Nanobody recognition of a FeoA-like domain

The target is a ferrous iron transporter FeoA-like domain-containing protein from an unclassified member of the candidate division Zixibacteria. The sequence shown may represent just one of its domains.

Target sequence: MEASSIRTVTELKPGSKGEILFILPNQNGRLERLSGLGVVAGNTITLLQKQPSLVVRVDHTEIALDKDIAGGIFVRKTGP

The site centers on the target strand I20–I23 and the loop L24–N26 that follows it. Around these lie M1, I6, F74 and R76, the stretch from G29 to S35, and the loop V39–A41. The binder is a 125-residue nanobody that approaches through its CDR2 and CDR3 loops.

Starting nanobody: EVQLLESGGGLVQPGGSLRLSCAASGRTFSIKSMGWFRQAPGKGREFVATIVVRYGVTYYGDSVKGRFTISRDNSKNTAYLQMNSLRAEDTAVYYCAAGLDGQYVGRGPEYYDYWGQGTQVTVSS

Modelled complex:
């Protein structure tokens, strides 16, 4: 039940949101940038679109993410 | 403080299997991830596998995916690495590692705060 609700950001549908649980970094040095933009455990992340680029909302900021980076952000899906 | 003790290493023929164990003691409630790394002579430490303790999510290095399985028994504070279809290139000292950071669970050794002493695995005919 808990495991079935855990997804990466890339596995959400556009419009859906989740609570960030943990991050599996894909590239060195990207951690400081993500946390500075509010991409941290406990925050809500909303997937806005997957194409032409993957865009999320965290707090009041819309962020374009590389699919490899978004695929390392694990969430518990929390809404639609 | 956390201490990690590996066991289960040894000599095995190609195609064989081994199961490594890593028993954690001390402040084990602080452990957020447990993983395995390996180091062959003349090489750096290579990421093998990790398990995110709270969620049970597992992740594997490309060279072992499909052959190795990490698991954890929370009641014993012990992580396991089941190694199947072993090959000569799997020969290495295998290190257990524990990370205290629940937000970032990385594939690099810098994401792990405590390390075991290592156990030798030798795959030879």
């Amino acid at each position: 039940m808990e495991a079935s609700s855990i997804r990466t950001v890339t596995e959400l549908k556009p419009g859906s949101k989740g609570e960030i649980l943990f991050i599996l970094p894909n590239q060195n040095g990207r951690l400081e940038r993500l946390s500075g933009l509010g991409v941290v455990a406990g925050n809500t992340i909303t997937l806005l679109q997957k194409q032409p680029s993957l865009v999320v909302r965290v707090d009041h900021t819309e962020i374009a993410l590389d699919k490899d980076i978004a695929g390392g952000i694990f969430v518990r899906k929390t809404g639609p | 403080e956390v201490q990690l003790l590996e066991s289960g290493g040894g000599l095995v023929q190609p195609g064989g299997s081994l199961r490594l164990s890593c028993a954690a003691s001390g402040r084990t409630f602080s452990i957020k991830s447990m993983g395995w790394f390996r180091q062959a002579p003349g090489k750096g430490r290579e990421f093998v596998a990790t398990i995110v303790v709270r969620y049970g999510v597992t992740y594997y290095g490309d060279s072992v995916k499909g052959r190795f399985t990490i698991s954890r028994d929370n009641s014993k504070n012990t992580a396991y690495l089941q190694m199947n279809s072993l090959r000569a290139e799997d020969t290495a000292v295998y290190y257990c590692a524990a990370g205290l950071d629940g937000q970032y669970v990385g594939r690099g050794p810098e994401y792990y705060d405590y390390w075991g002493q290592g156990t030798q695995v030798t795959v030879s005919s």

Residues are numbered sequentially along each chain, without an antibody numbering scheme. All structures and effects are computational predictions, and none has been confirmed by experiment. Every substitution is in the binder, and each variant is built on and compared with the current lead, initially the starting nanobody.

1. The M34S/Q103F variant is predicted to be a better binder than the current lead. In CDR3, Q103 touches target V40 and A41 and hydrogen-bonds to the A41 backbone. F103 gives up that bond but spreads across target I20, L21, F22, I23, V40 and A41, keeping the backbone hydrogen bond to I23. Position 34, in CDR1, has no stable target contact as either residue. A ring filling a nonpolar patch is the likely explanation, although M34S is not tested separately. Both substitutions are carried forward.

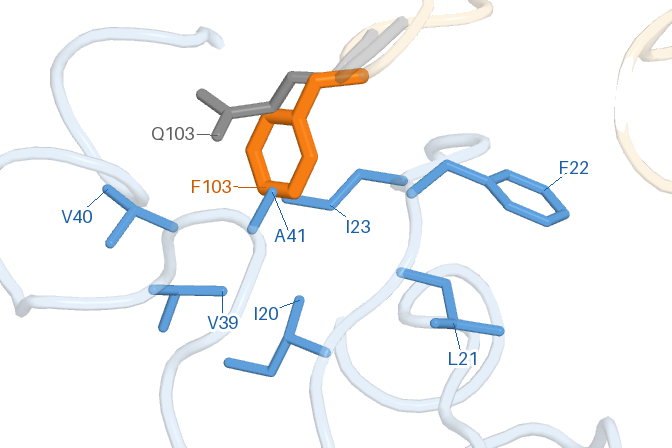
Q103F beside target I20–I23 and V39–A41, with the old side chain in gray, the new one in orange and target residues in blue. Here and below, any dashes link polar atoms that lie close in one sampled model; the discussion ignores those that don't recur across predictions.

2. Adding Y55M/Y104M is expected to make binding much weaker. In the lead, Y55 of CDR2 lies against target M1, I6, L21 and F22, while Y104 of CDR3 touches target I23 and L31 and hydrogen-bonds to the L31 backbone. The variant cannot be placed reliably on the target. Flexible methionines may be poor replacements for two flat rings, but the loss cannot be assigned to either position.

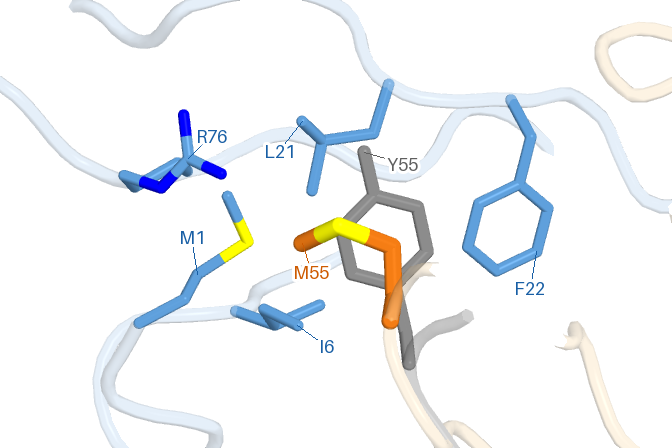
Y55M with target M1, I6, L21, F22 and R76.

3. Predicted affinity following R54G/G102I decreases sharply, and the binding arrangement becomes uncertain. In the lead, R54 of CDR2 only grazes target M1, and G102 of CDR3 grazes target L21 and F22. Such light contacts do not explain the result. Removing one glycine and introducing another could change the shapes both loops prefer.

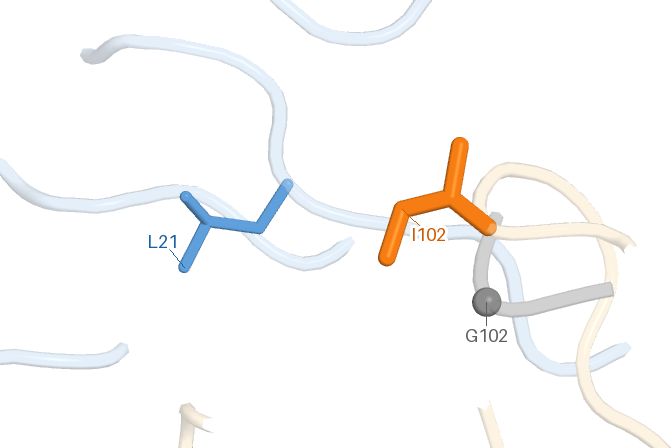
G102I with target L21.

4. In simulations of the complex, the Y59W/F103I variant is predicted to bind far less favorably than the current lead. Y59 of CDR2 originally rests on target L24, and F103 covers the patch between target I20–I23 and V40–A41. No trustworthy complex emerges once the first is enlarged and the second loses its ring, and this variant alone cannot show which matters.

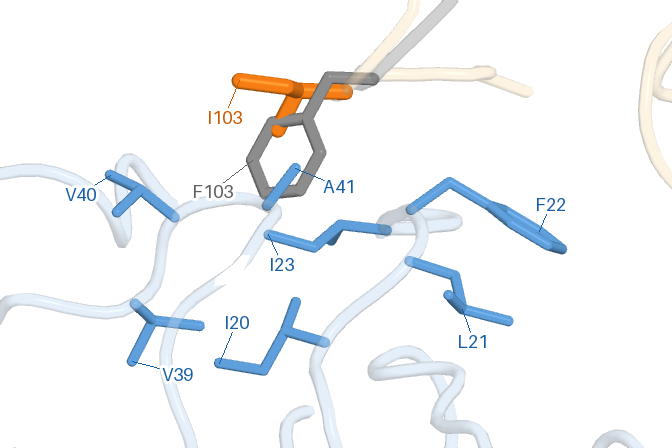
F103I with target I20–I23 and V39–A41.

5. Under E110L, computed affinity hardly moves. Neither glutamate nor leucine at this CDR3 position keeps a lasting contact with the target, so the added nonpolar surface apparently has nothing to cover. The lead retains E110.

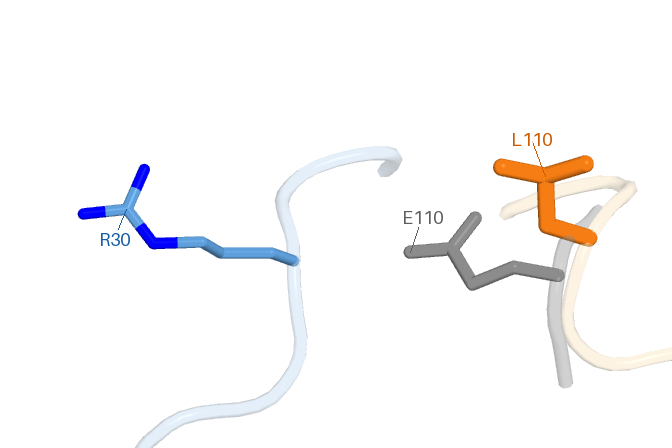
E110L with target R30.

6. With F103I alone, predicted binding weakens greatly and again no dependable complex forms. This substitution is therefore enough to produce a loss like that of variant 4, leaving the effect of Y59W unknown. Isoleucine is hydrophobic too, but its shorter, branched side chain probably cannot span the surface from target I20 to A41 as phenylalanine does.

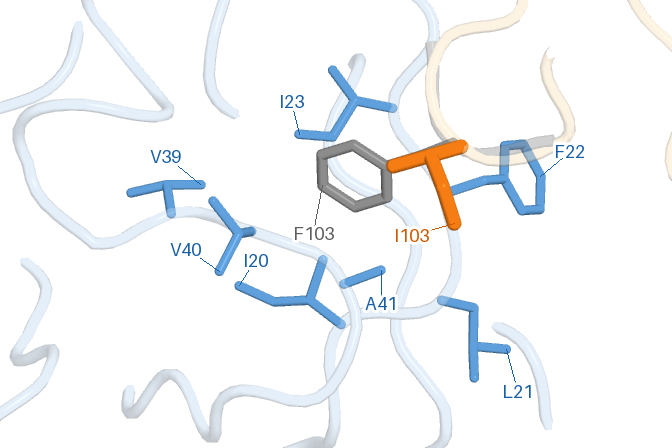
F103I against target I20, L21, F22, I23, V39, V40 and A41.

7. The V105F variant is predicted to be a far better binder than the current lead. In the lead, V105 of CDR3 contributes only a backbone hydrogen bond to target I23. F105 preserves it and adds packing against target F22 and L24, the residues on either side of I23. The larger ring appears to cover this nonpolar surface well enough to outweigh a lost contact between binder V57 and target F74. V105F joins the lead.

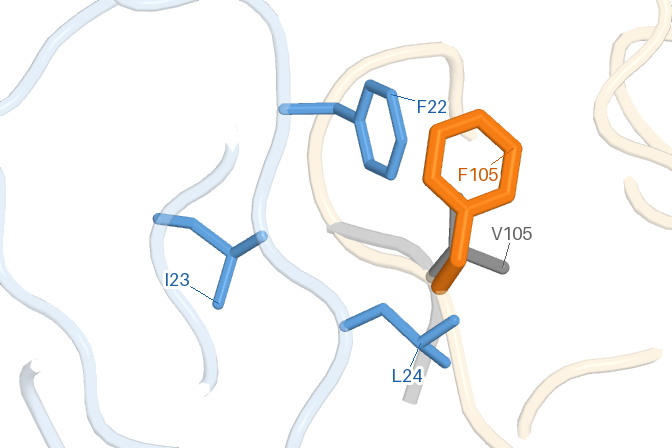
V105F with target F22, I23 and L24.

8. Adding V57I is expected to make little difference to binding. V57 of CDR2 touches target I6 and F22, whereas I57 touches only F22. The extra carbon gains no new partner, and either branched side chain seems adequate here. V57 stays.

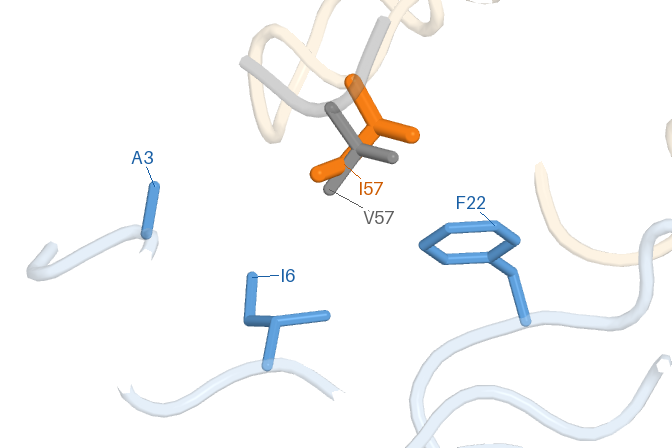
V57I with target A3, I6 and F22.

9. Modelled affinity following Y55L/F105Y decreases substantially. L55 keeps the tyrosine's contacts with target L21 and F22 but loses I6. Y105 has the same partners as F105, packing against target F22 and L24 and bonding to the I23 backbone. Reduced coverage at position 55 is a plausible cause, as is a hydroxyl placed near nonpolar groups at position 105, and the pair does not distinguish them.

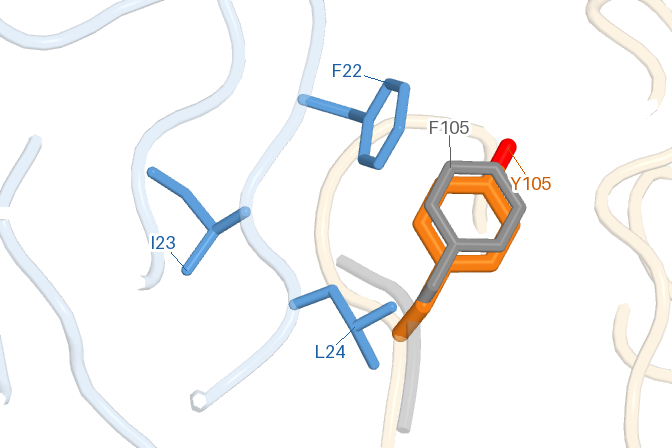
F105Y with target F22, I23 and L24.

10. In simulations, the Y55F/R107E variant is predicted to bind more favorably than the current lead. F55 retains target I6, L21 and F22 and also reaches M1. In CDR3, R107 hydrogen-bonds to the backbone of target P25 and touches Q27, while E107 merely brushes P25. Elsewhere, binder V57 regains target F74, binder Y59 meets target P25, and binder Y104 meets target N26. The gain could come from a less polar ring, the charge reversal or this wider resettling. Both substitutions enter the lead.

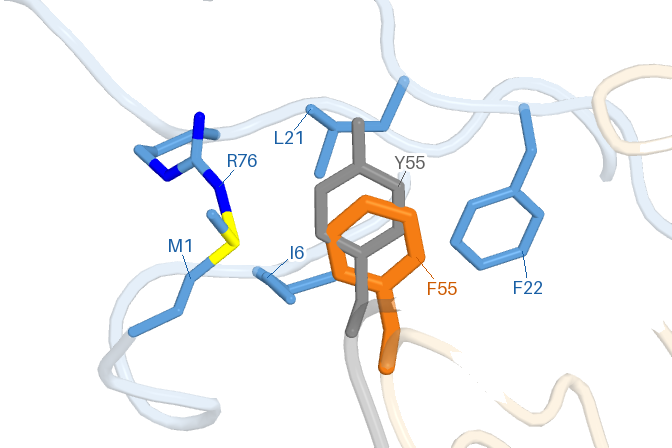
Y55F with target M1, I6, L21, F22 and R76.

11. Under F55I/E107D, predicted affinity moves steeply downward. I55 holds target I6 and F22 but loses M1 and L21, and the shorter D107 loses even the faint contact with target P25. The larger change in packing is at position 55, which makes it the likelier cause, though the two effects are not separated.

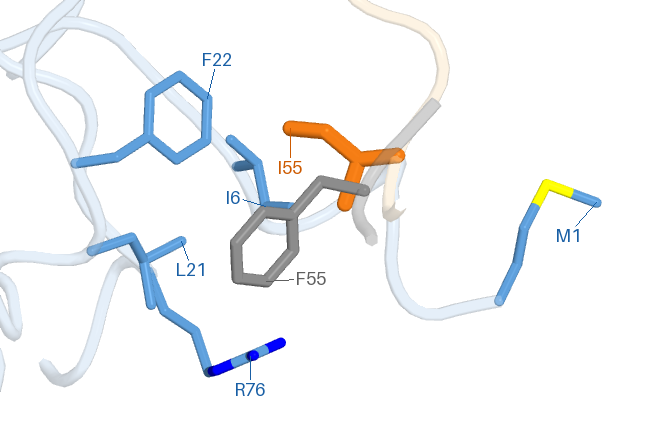
F55I with target M1, I6, L21, F22 and R76.

12. With Y104N/G106Y, modelled binding weakens severely, and the nanobody has no well-defined placement. In the lead, Y104 lies against target I23, N26 and E32, and G106 of CDR3 sits lightly beside target L24, P25 and N26. Asparagine offers less packing surface, while a tyrosine in place of glycine may crowd the target loop or distort CDR3. Either could account for the result.

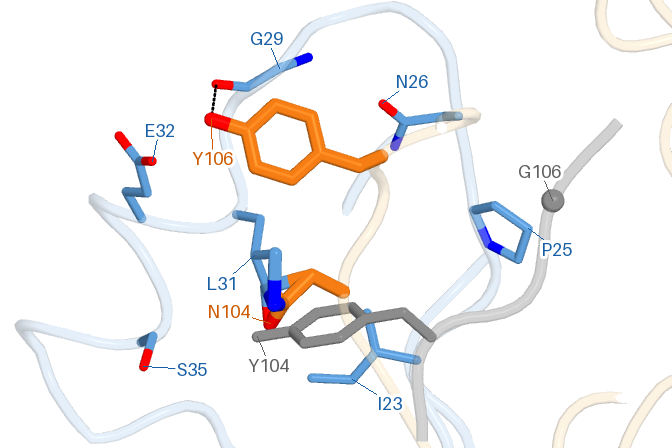
Y104N/G106Y with target I23, P25, N26, G29, L31, E32 and S35.

13. The F55V variant is predicted to be a worse binder than the current lead. Like isoleucine, valine touches target I6 and F22 but misses M1 and L21. Because this substitution stands alone, it shows that position 55 itself matters, presumably through the breadth of surface the ring covers.

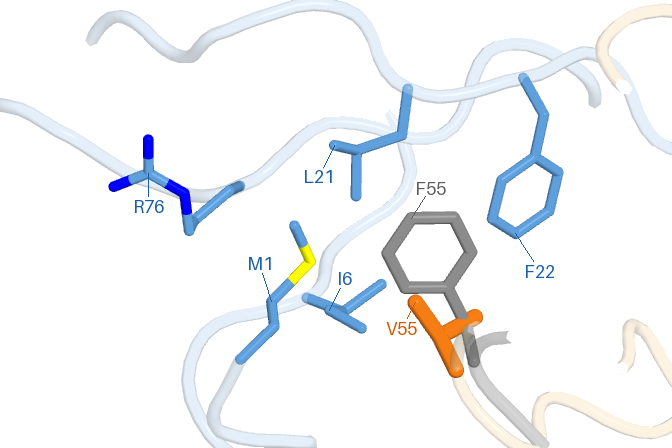
F55V with target M1, I6, L21, F22 and R76.

14. Adding F55L is expected to make binding much weaker. Leucine retains target I6, L21 and F22 but loses M1, and binder Y104 loses target E32. The contacts do not explain why leucine fares worse than valine while keeping more partners. Still, every variant with a nonaromatic residue at position 55 falls behind, suggesting that flat shape matters in addition to hydrophobicity.

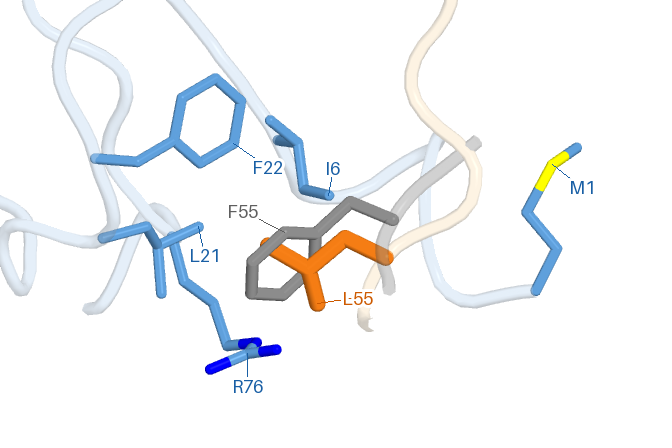
F55L with target M1, I6, L21, F22 and R76.

15. Computed affinity following the reversion F105V decreases. Valine maintains the backbone hydrogen bonds that position 105 now makes to target I23 and N26, and still touches L24, but it loses F22. A new hydrogen bond from binder Y111 to the backbone of target G29 does not compensate. As in variant 7, contact between the ring and target F22 appears valuable.

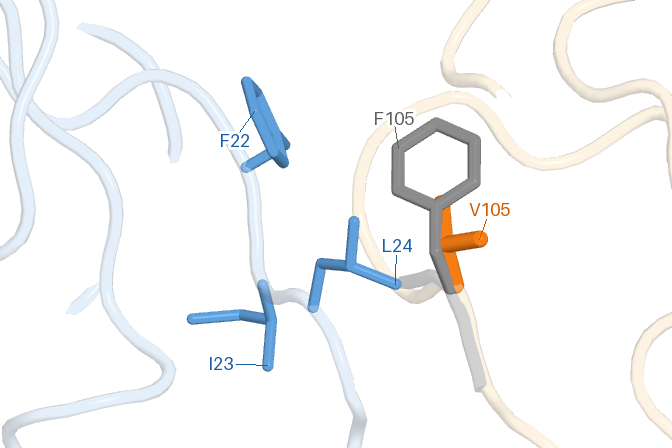
F105V with target F22, I23 and L24.

16. In simulations, the Y104S/E107K variant is predicted to bind far less favorably than the current lead. S104 keeps target I23 but loses N26 and E32. K107 reaches further than glutamate, touching target Q27 and N28 and hydrogen-bonding to N28. Binder Y59 gains packing and a hydrogen bond at target N26, but binder F105 and Y111 lose their hydrogen bonds to that residue. The new polar contacts seem not to repay the disturbance around N26, although neither substitution can be singled out.

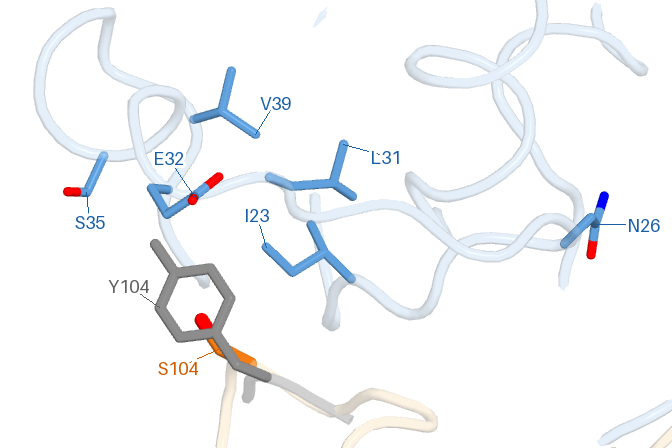
Y104S with target I23, N26, L31, E32, S35 and V39.

The best design overall is variant 10, which carries M34S/Y55F/Q103F/V105F/R107E. It is predicted to bind far better than the starting nanobody, and its interface is modelled with confidence.

Final nanobody: EVQLLESGGGLVQPGGSLRLSCAASGRTFSIKSSGWFRQAPGKGREFVATIVVRFGVTYYGDSVKGRFTISRDNSKNTAYLQMNSLRAEDTAVYYCAAGLDGFYFGEGPEYYDYWGQGTQVTVSS

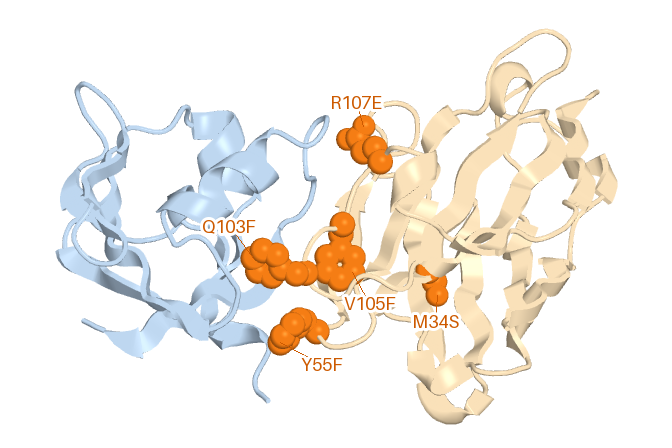
The final complex, with the target in pale blue, the binder in pale orange and side chains that differ from the start as orange spheres.

For this target, the predictions favor aromatic side chains gathered around the strand I20–I23. Phenylalanine at binder position 103 bridges that strand and target V40–A41, at 105 it covers target F22 and L24, and at 55 it covers target M1, I6, L21 and F22. Backbone hydrogen bonds from binder 103 and 105 to target I23 hold CDR3 along the strand. Binder V52, V57 and Y59 extend the packing, with valine or isoleucine serving at 57, while binder Y104 and Y111 engage target N26.

The clearest thing to avoid is an aliphatic replacement for the ring at binder position 55, 103 or 105. Retaining Y104, G102 and G106 also looks prudent, though that evidence comes only from paired substitutions, as does the support for S34 and E107. Leucine at position 110, which makes no lasting target contact, brings no predicted benefit.